The target is secondary thiamine-phosphate synthase enzyme.

Target sequence: MHYEFTVSTKSSEELIDITNNVEEVVQKSDTREGVCIVYIPHATAGIILNESADPNIKRDFLSALDRVIPRHAGYLHDRIDNNAHAHIKSAIVGSSVTIPLSDGHLGLGTWQAVMLCEFDGPRSRRRVVIKIIPASA

Starting antibody Fv, numbered sequentially along each chain: VH: EVQLVESGGGLVQPGGSLRLSCAASGFTVYFKEMSWVRQAPGKGPEWVANIENFSDNTHYVDSVKGRFTISRDNAKNSLYLQMNSLRAEDTAVYYCARLATAKLFFDYWGQGTLVTVSS VL: DIQMTQSPSSLSASVGDRVTVTCRASEFISGVLNWYQQKPGKAPKVLIYAISKLQSGVPSRFSGSGSGTDFTLTISSLQPEDFATYYCQQLSKKGSTFGQGTKLEIK

All structures and binding effects described here are computed predictions, not laboratory measurements.

## Variant 1: heavy Leu104

The first variant puts proline in place of heavy Leu104, a CDR-H3 residue lying against target Ala53, Thr110 and Trp111. The change increases predicted affinity, and this variant becomes the running best. Proline gives up target Ala53 but keeps the other two. Meanwhile, heavy Glu33 gains a hydrogen bond to target Thr110, heavy Lys103 gains a salt bridge to target Asp17, and heavy Thr28 loses its packing against target Asp103. Proline restricts the backbone, so it may hold the loop in a favorable shape.

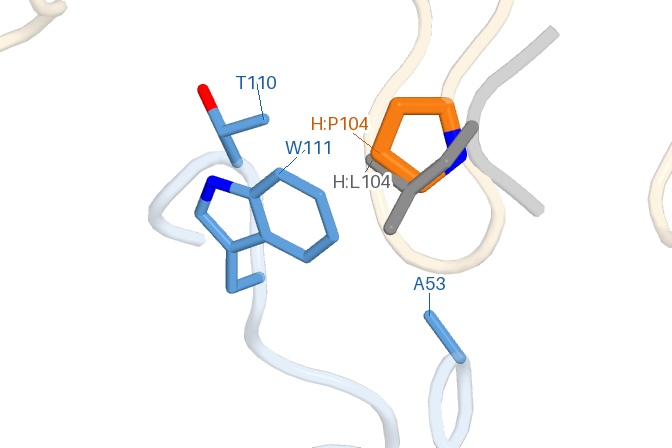
Proline (orange) in place of heavy Leu104 (gray), with target Ala53, Thr110 and Trp111 (blue). Each close-up shows one of several predicted models, with close polar atoms joined by dashes; the text counts only contacts that most of the models share.

## Variant 2: heavy Thr101

Isoleucine goes in place of heavy Thr101, which rests on target Thr110. Engineered into the running best, the substitution roughly preserves modelled binding and is not kept. Isoleucine also reaches target Leu108, but that extra nonpolar contact apparently adds little here.

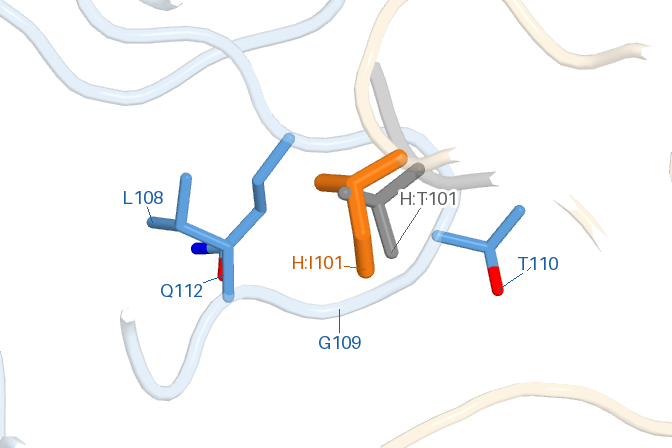
Isoleucine in place of heavy Thr101, with target Leu108, Gly109, Thr110 and Gln112.

## Variant 3: heavy Ala100

Next comes leucine in place of heavy Ala100, which only grazes target Thr110. The model expects binding to fall, so alanine stays. Leucine finds no lasting contact, and heavy Lys103 loses its salt bridge and packing with target Asp17. The added bulk probably shifts CDR-H3, costing an interaction three residues away.

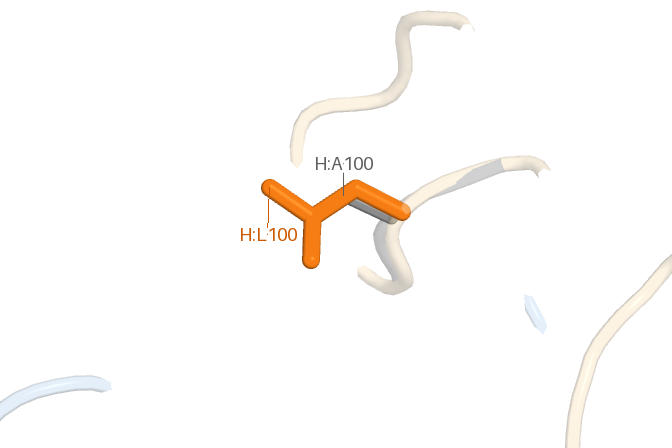
Leucine in place of heavy Ala100, with no target residue near enough to draw.

## Variant 4: light Ser92

This variant has glycine in place of light Ser92, a CDR-L3 residue at the fringe of target Trp111. Predicted binding holds, and the running best is unchanged. Glycine skims the same tryptophan, suggesting that the serine side chain contributes little.

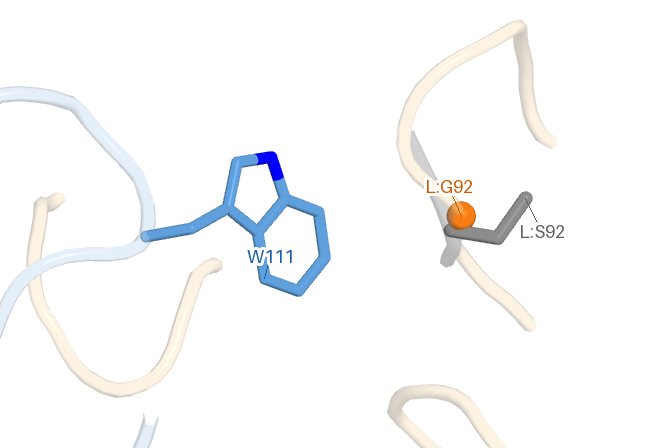
Glycine in place of light Ser92, with target Trp111.

## Variant 5: heavy Phe31

Lysine goes in place of heavy Phe31, which sits in CDR-H1 against target Ser102 and Asp103. On this prediction, the substitution would make binding much weaker, and it is dropped. The antibody can no longer be placed reliably, so there are no new contacts to interpret. Despite the nearby aspartate, a positive charge may be a poor exchange for nonpolar packing.

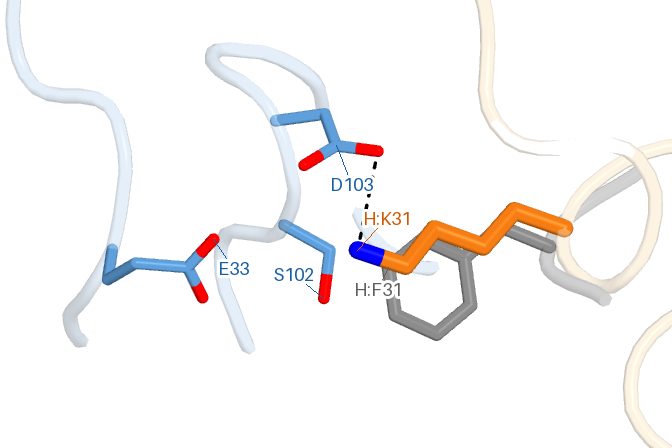
Lysine in place of heavy Phe31, with the target's Glu33, Ser102 and Asp103.

## Variant 6: heavy Glu33

Here leucine stands in place of heavy Glu33, which hydrogen-bonds to target Thr110. In silico, this should lower affinity sharply, so glutamate remains. No trustworthy bound structure emerges. Leucine's side chain cannot accept a hydrogen bond, which plausibly explains some of the loss.

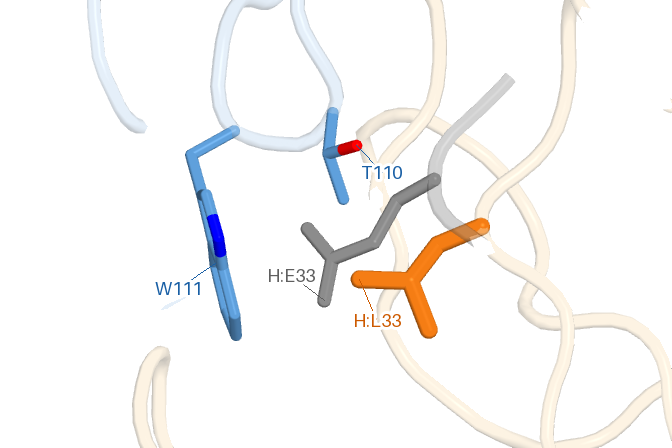
Leucine in place of heavy Glu33, with target Thr110 and Trp111.

## Variant 7: light Leu91

Phenylalanine goes in place of light Leu91, one of several side chains nestled around target Trp111. The change greatly decreases predicted affinity and is discarded. The resulting complex is too uncertain to inspect. Pairing two aromatic rings can be favorable, but this space may be too tight for a larger, more rigid side chain.

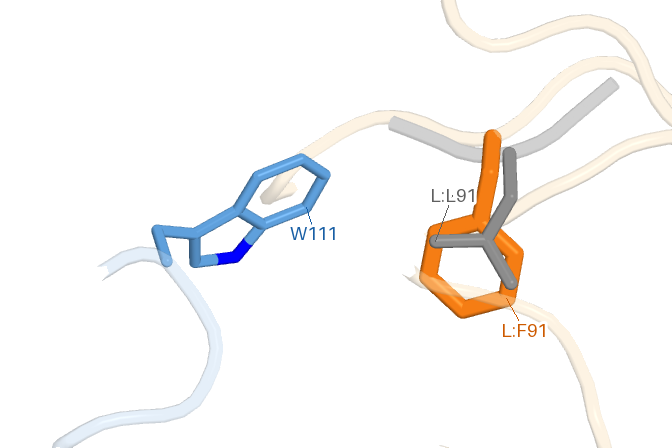
Phenylalanine in place of light Leu91, with target Trp111.

## Variant 8: heavy Phe31

Now valine goes in place of heavy Phe31, whose partners are target Ser102 and Asp103. Built into the running best, it leaves computed binding about the same and is not carried forward. Valine keeps target Ser102 and trades Asp103 for His105. Heavy Thr28 and Phe54 settle against target Asp103 and Ser102, respectively, while heavy Asn53 loses its hydrogen bond to target Thr110. Taken with the lysine result, this suggests that nonpolar character matters more here than a ring.

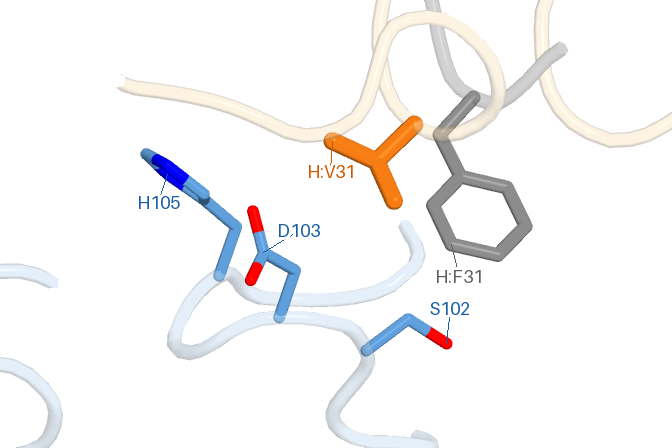
Valine in place of heavy Phe31, with target Ser102, Asp103 and His105.

## Variant 9: heavy Asn53

This variant carries tyrosine in place of heavy Asn53, a CDR-H2 residue that hydrogen-bonds to target Thr110 and the backbone of target Leu108. The model expects binding to fall steeply, so asparagine is retained. How the variant would sit on the target is unclear. Tyrosine is probably too long and bulky to reproduce the small amide's bonds.

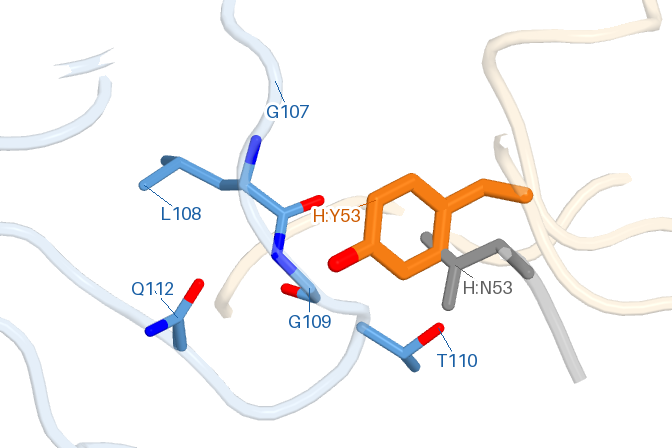
Tyrosine in place of heavy Asn53, with target Gly107 through Thr110 and Gln112.

## Variant 10: heavy Leu99

Aspartate goes in place of heavy Leu99, which leans on target Thr110. Predicted binding worsens severely, and leucine stays. There is no dependable bound arrangement to examine. A likely cause is that aspartate removes nonpolar packing and brings a charge that is costly to shield from water.

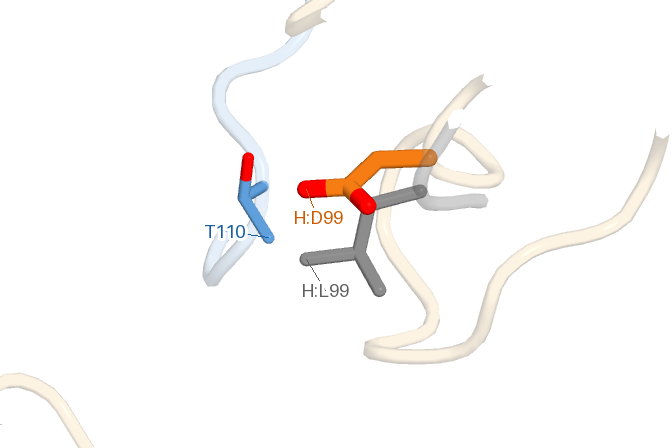
Aspartate in place of heavy Leu99, with target Thr110.

## Variant 11: heavy Phe54

Next is methionine in place of heavy Phe54, which lies against target Gly107. On this prediction, the substitution would make binding stronger, and it joins heavy Pro104 in the running best. Methionine touches both target Gly107 and Leu108, and heavy Thr101 now meets that leucine too. Heavy Thr28's backbone hydrogen bond and heavy Phe31's packing both move from target Asp103 to His105. A flexible side chain may follow this surface better than a flat ring does.

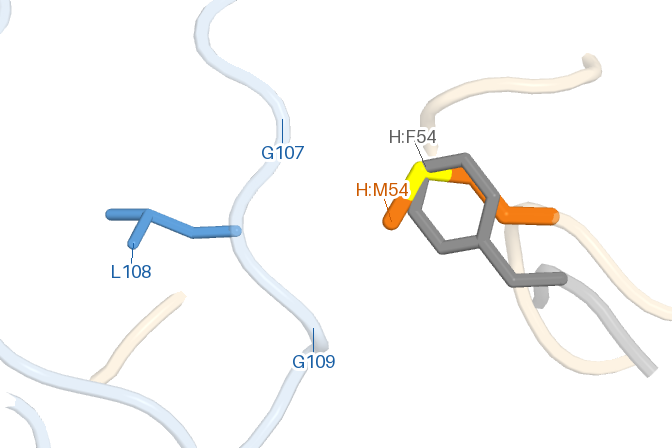
Methionine in place of heavy Phe54, with target Gly107, Leu108 and Gly109.

## Variant 12: heavy Thr101

Isoleucine again goes in place of heavy Thr101, which now touches target Leu108 and Thr110. In silico, this should raise affinity, and the variant becomes the running best. Isoleucine keeps only target Leu108. Heavy Lys32 gains a salt bridge to target Glu23, and heavy Asn53 a hydrogen bond to the backbone of target Thr110, although heavy Lys103 nears the like charge of target Lys58.

Only heavy Met54 distinguishes this from variant 2. Perhaps methionine and isoleucine together form a better nonpolar surface for target Leu108. A substitution's value can depend on its neighbors.

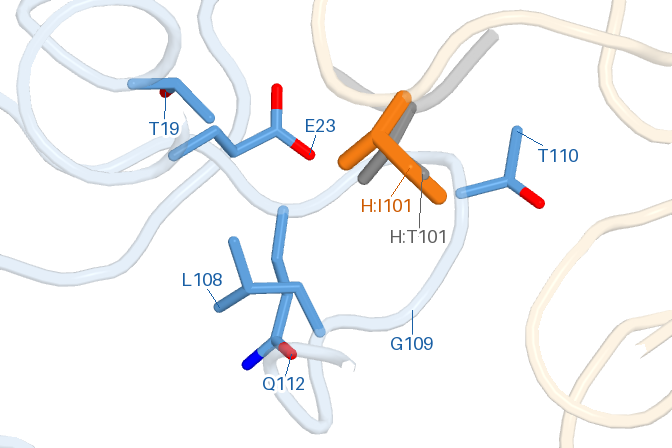
Isoleucine in place of heavy Thr101, with target residues including Thr19, Glu23, Leu108 and Thr110.

## Variant 13: heavy Ala102

Isoleucine goes in place of heavy Ala102, which fits against target Thr19 and Ala113 and shares a backbone-to-backbone hydrogen bond with target Thr110. The change markedly decreases predicted affinity and is set aside. The modelled complex becomes unreliable. With the backbones so close, a branched side chain probably has no room.

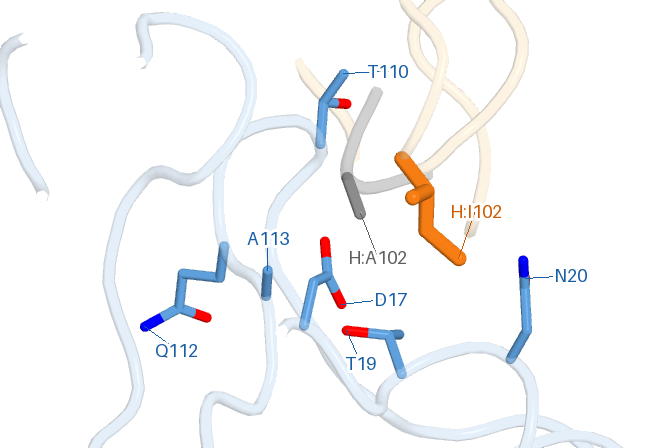
Isoleucine in place of heavy Ala102, with target residues including Thr19, Thr110 and Ala113.

## Variant 14: light Gly31

This variant has asparagine in place of light Gly31, a CDR-L1 residue that brushes target Ala53 and Pro55. Engineered into the running best, it loosens modelled binding, so glycine stays. Asparagine presses against target Pro55, but light Ser30 loses its hydrogen bonds to target Asp54 and Asn56. Glycine may allow the close approach or backbone shape those bonds need.

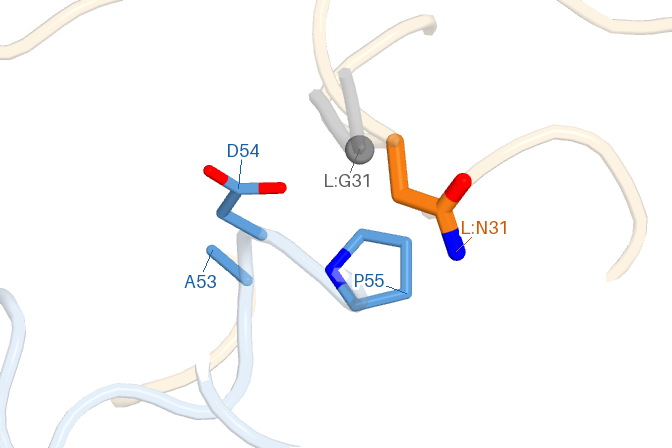
Asparagine in place of light Gly31, with target Ala53, Asp54 and Pro55.

## Variant 15: heavy Phe27

Valine goes in place of heavy Phe27, which makes only glancing contact with target His105. The model expects binding to fall a long way, and the substitution is not kept. Valine has no stable target contact. Heavy Phe31 regains target Asp103, but heavy Thr28 loses its packing there and its backbone hydrogen bond to target His105. The salt bridge from heavy Lys32 to target Glu23 also disappears. The ring likely supports CDR-H1 from within, positioning the residues that face the target.

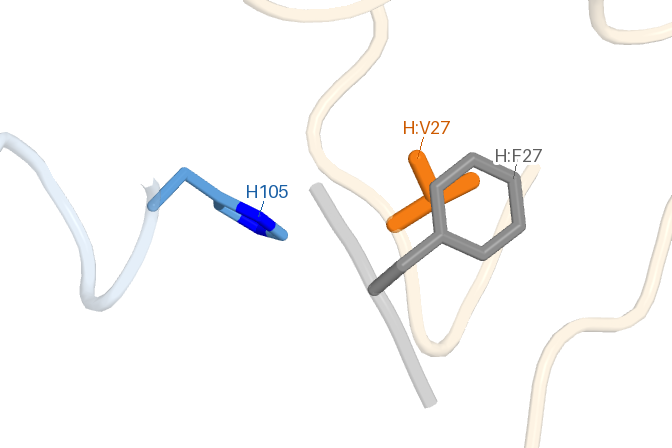
Valine in place of heavy Phe27, with target His105.

## The overall best design

Variant 12 is the overall best. It carries heavy Met54, Ile101 and Pro104, and is predicted to bind far better than the starting design, with a confidently modelled interface.

Final sequence: VH: EVQLVESGGGLVQPGGSLRLSCAASGFTVYFKEMSWVRQAPGKGPEWVANIENMSDNTHYVDSVKGRFTISRDNAKNSLYLQMNSLRAEDTAVYYCARLAIAKPFFDYWGQGTLVTVSS VL: DIQMTQSPSSLSASVGDRVTVTCRASEFISGVLNWYQQKPGKAPKVLIYAISKLQSGVPSRFSGSGSGTDFTLTISSLQPEDFATYYCQQLSKKGSTFGQGTKLEIK

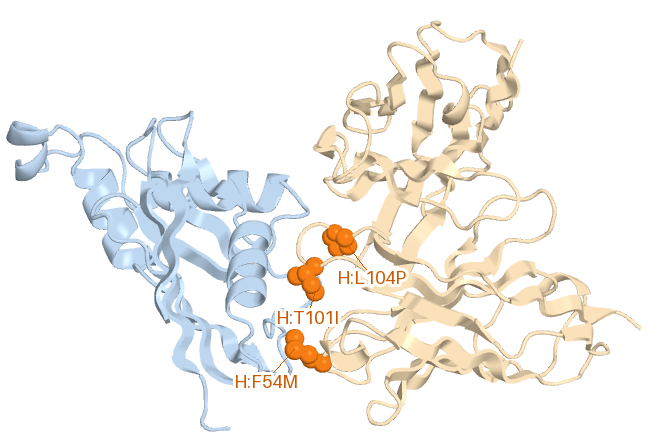
The whole final complex, with the target pale blue, the antibody pale orange and the substituted side chains as orange spheres.

The predictions favor a binder that closely follows target Gly107 through Trp111. Target Leu108 suits nonpolar partners, with flexible heavy Met54 alongside Ile101. Target Thr110 takes hydrogen bonds from heavy Glu33, Asn53 and the backbone of a small Ala102. Target Trp111 is surrounded by heavy Pro104 and light Val32, Leu91 and Lys93.

Around this center, the predictions favor leucine over aspartate at heavy 99, a nonpolar residue at heavy 31 and the ring of heavy Phe27. They also favor preserving the outer polar contacts: heavy Thr28 with target His105, heavy Lys32 with target Glu23, and light Ser30 with target Asp54 and Asn56.

They disfavor added bulk at heavy 53, 100 and 102 or light 31 and 91, a positive charge at heavy 31, and a nonpolar replacement for heavy Glu33. Even residues that scarcely reach the target deserve care, since they may hold a contacting loop in shape.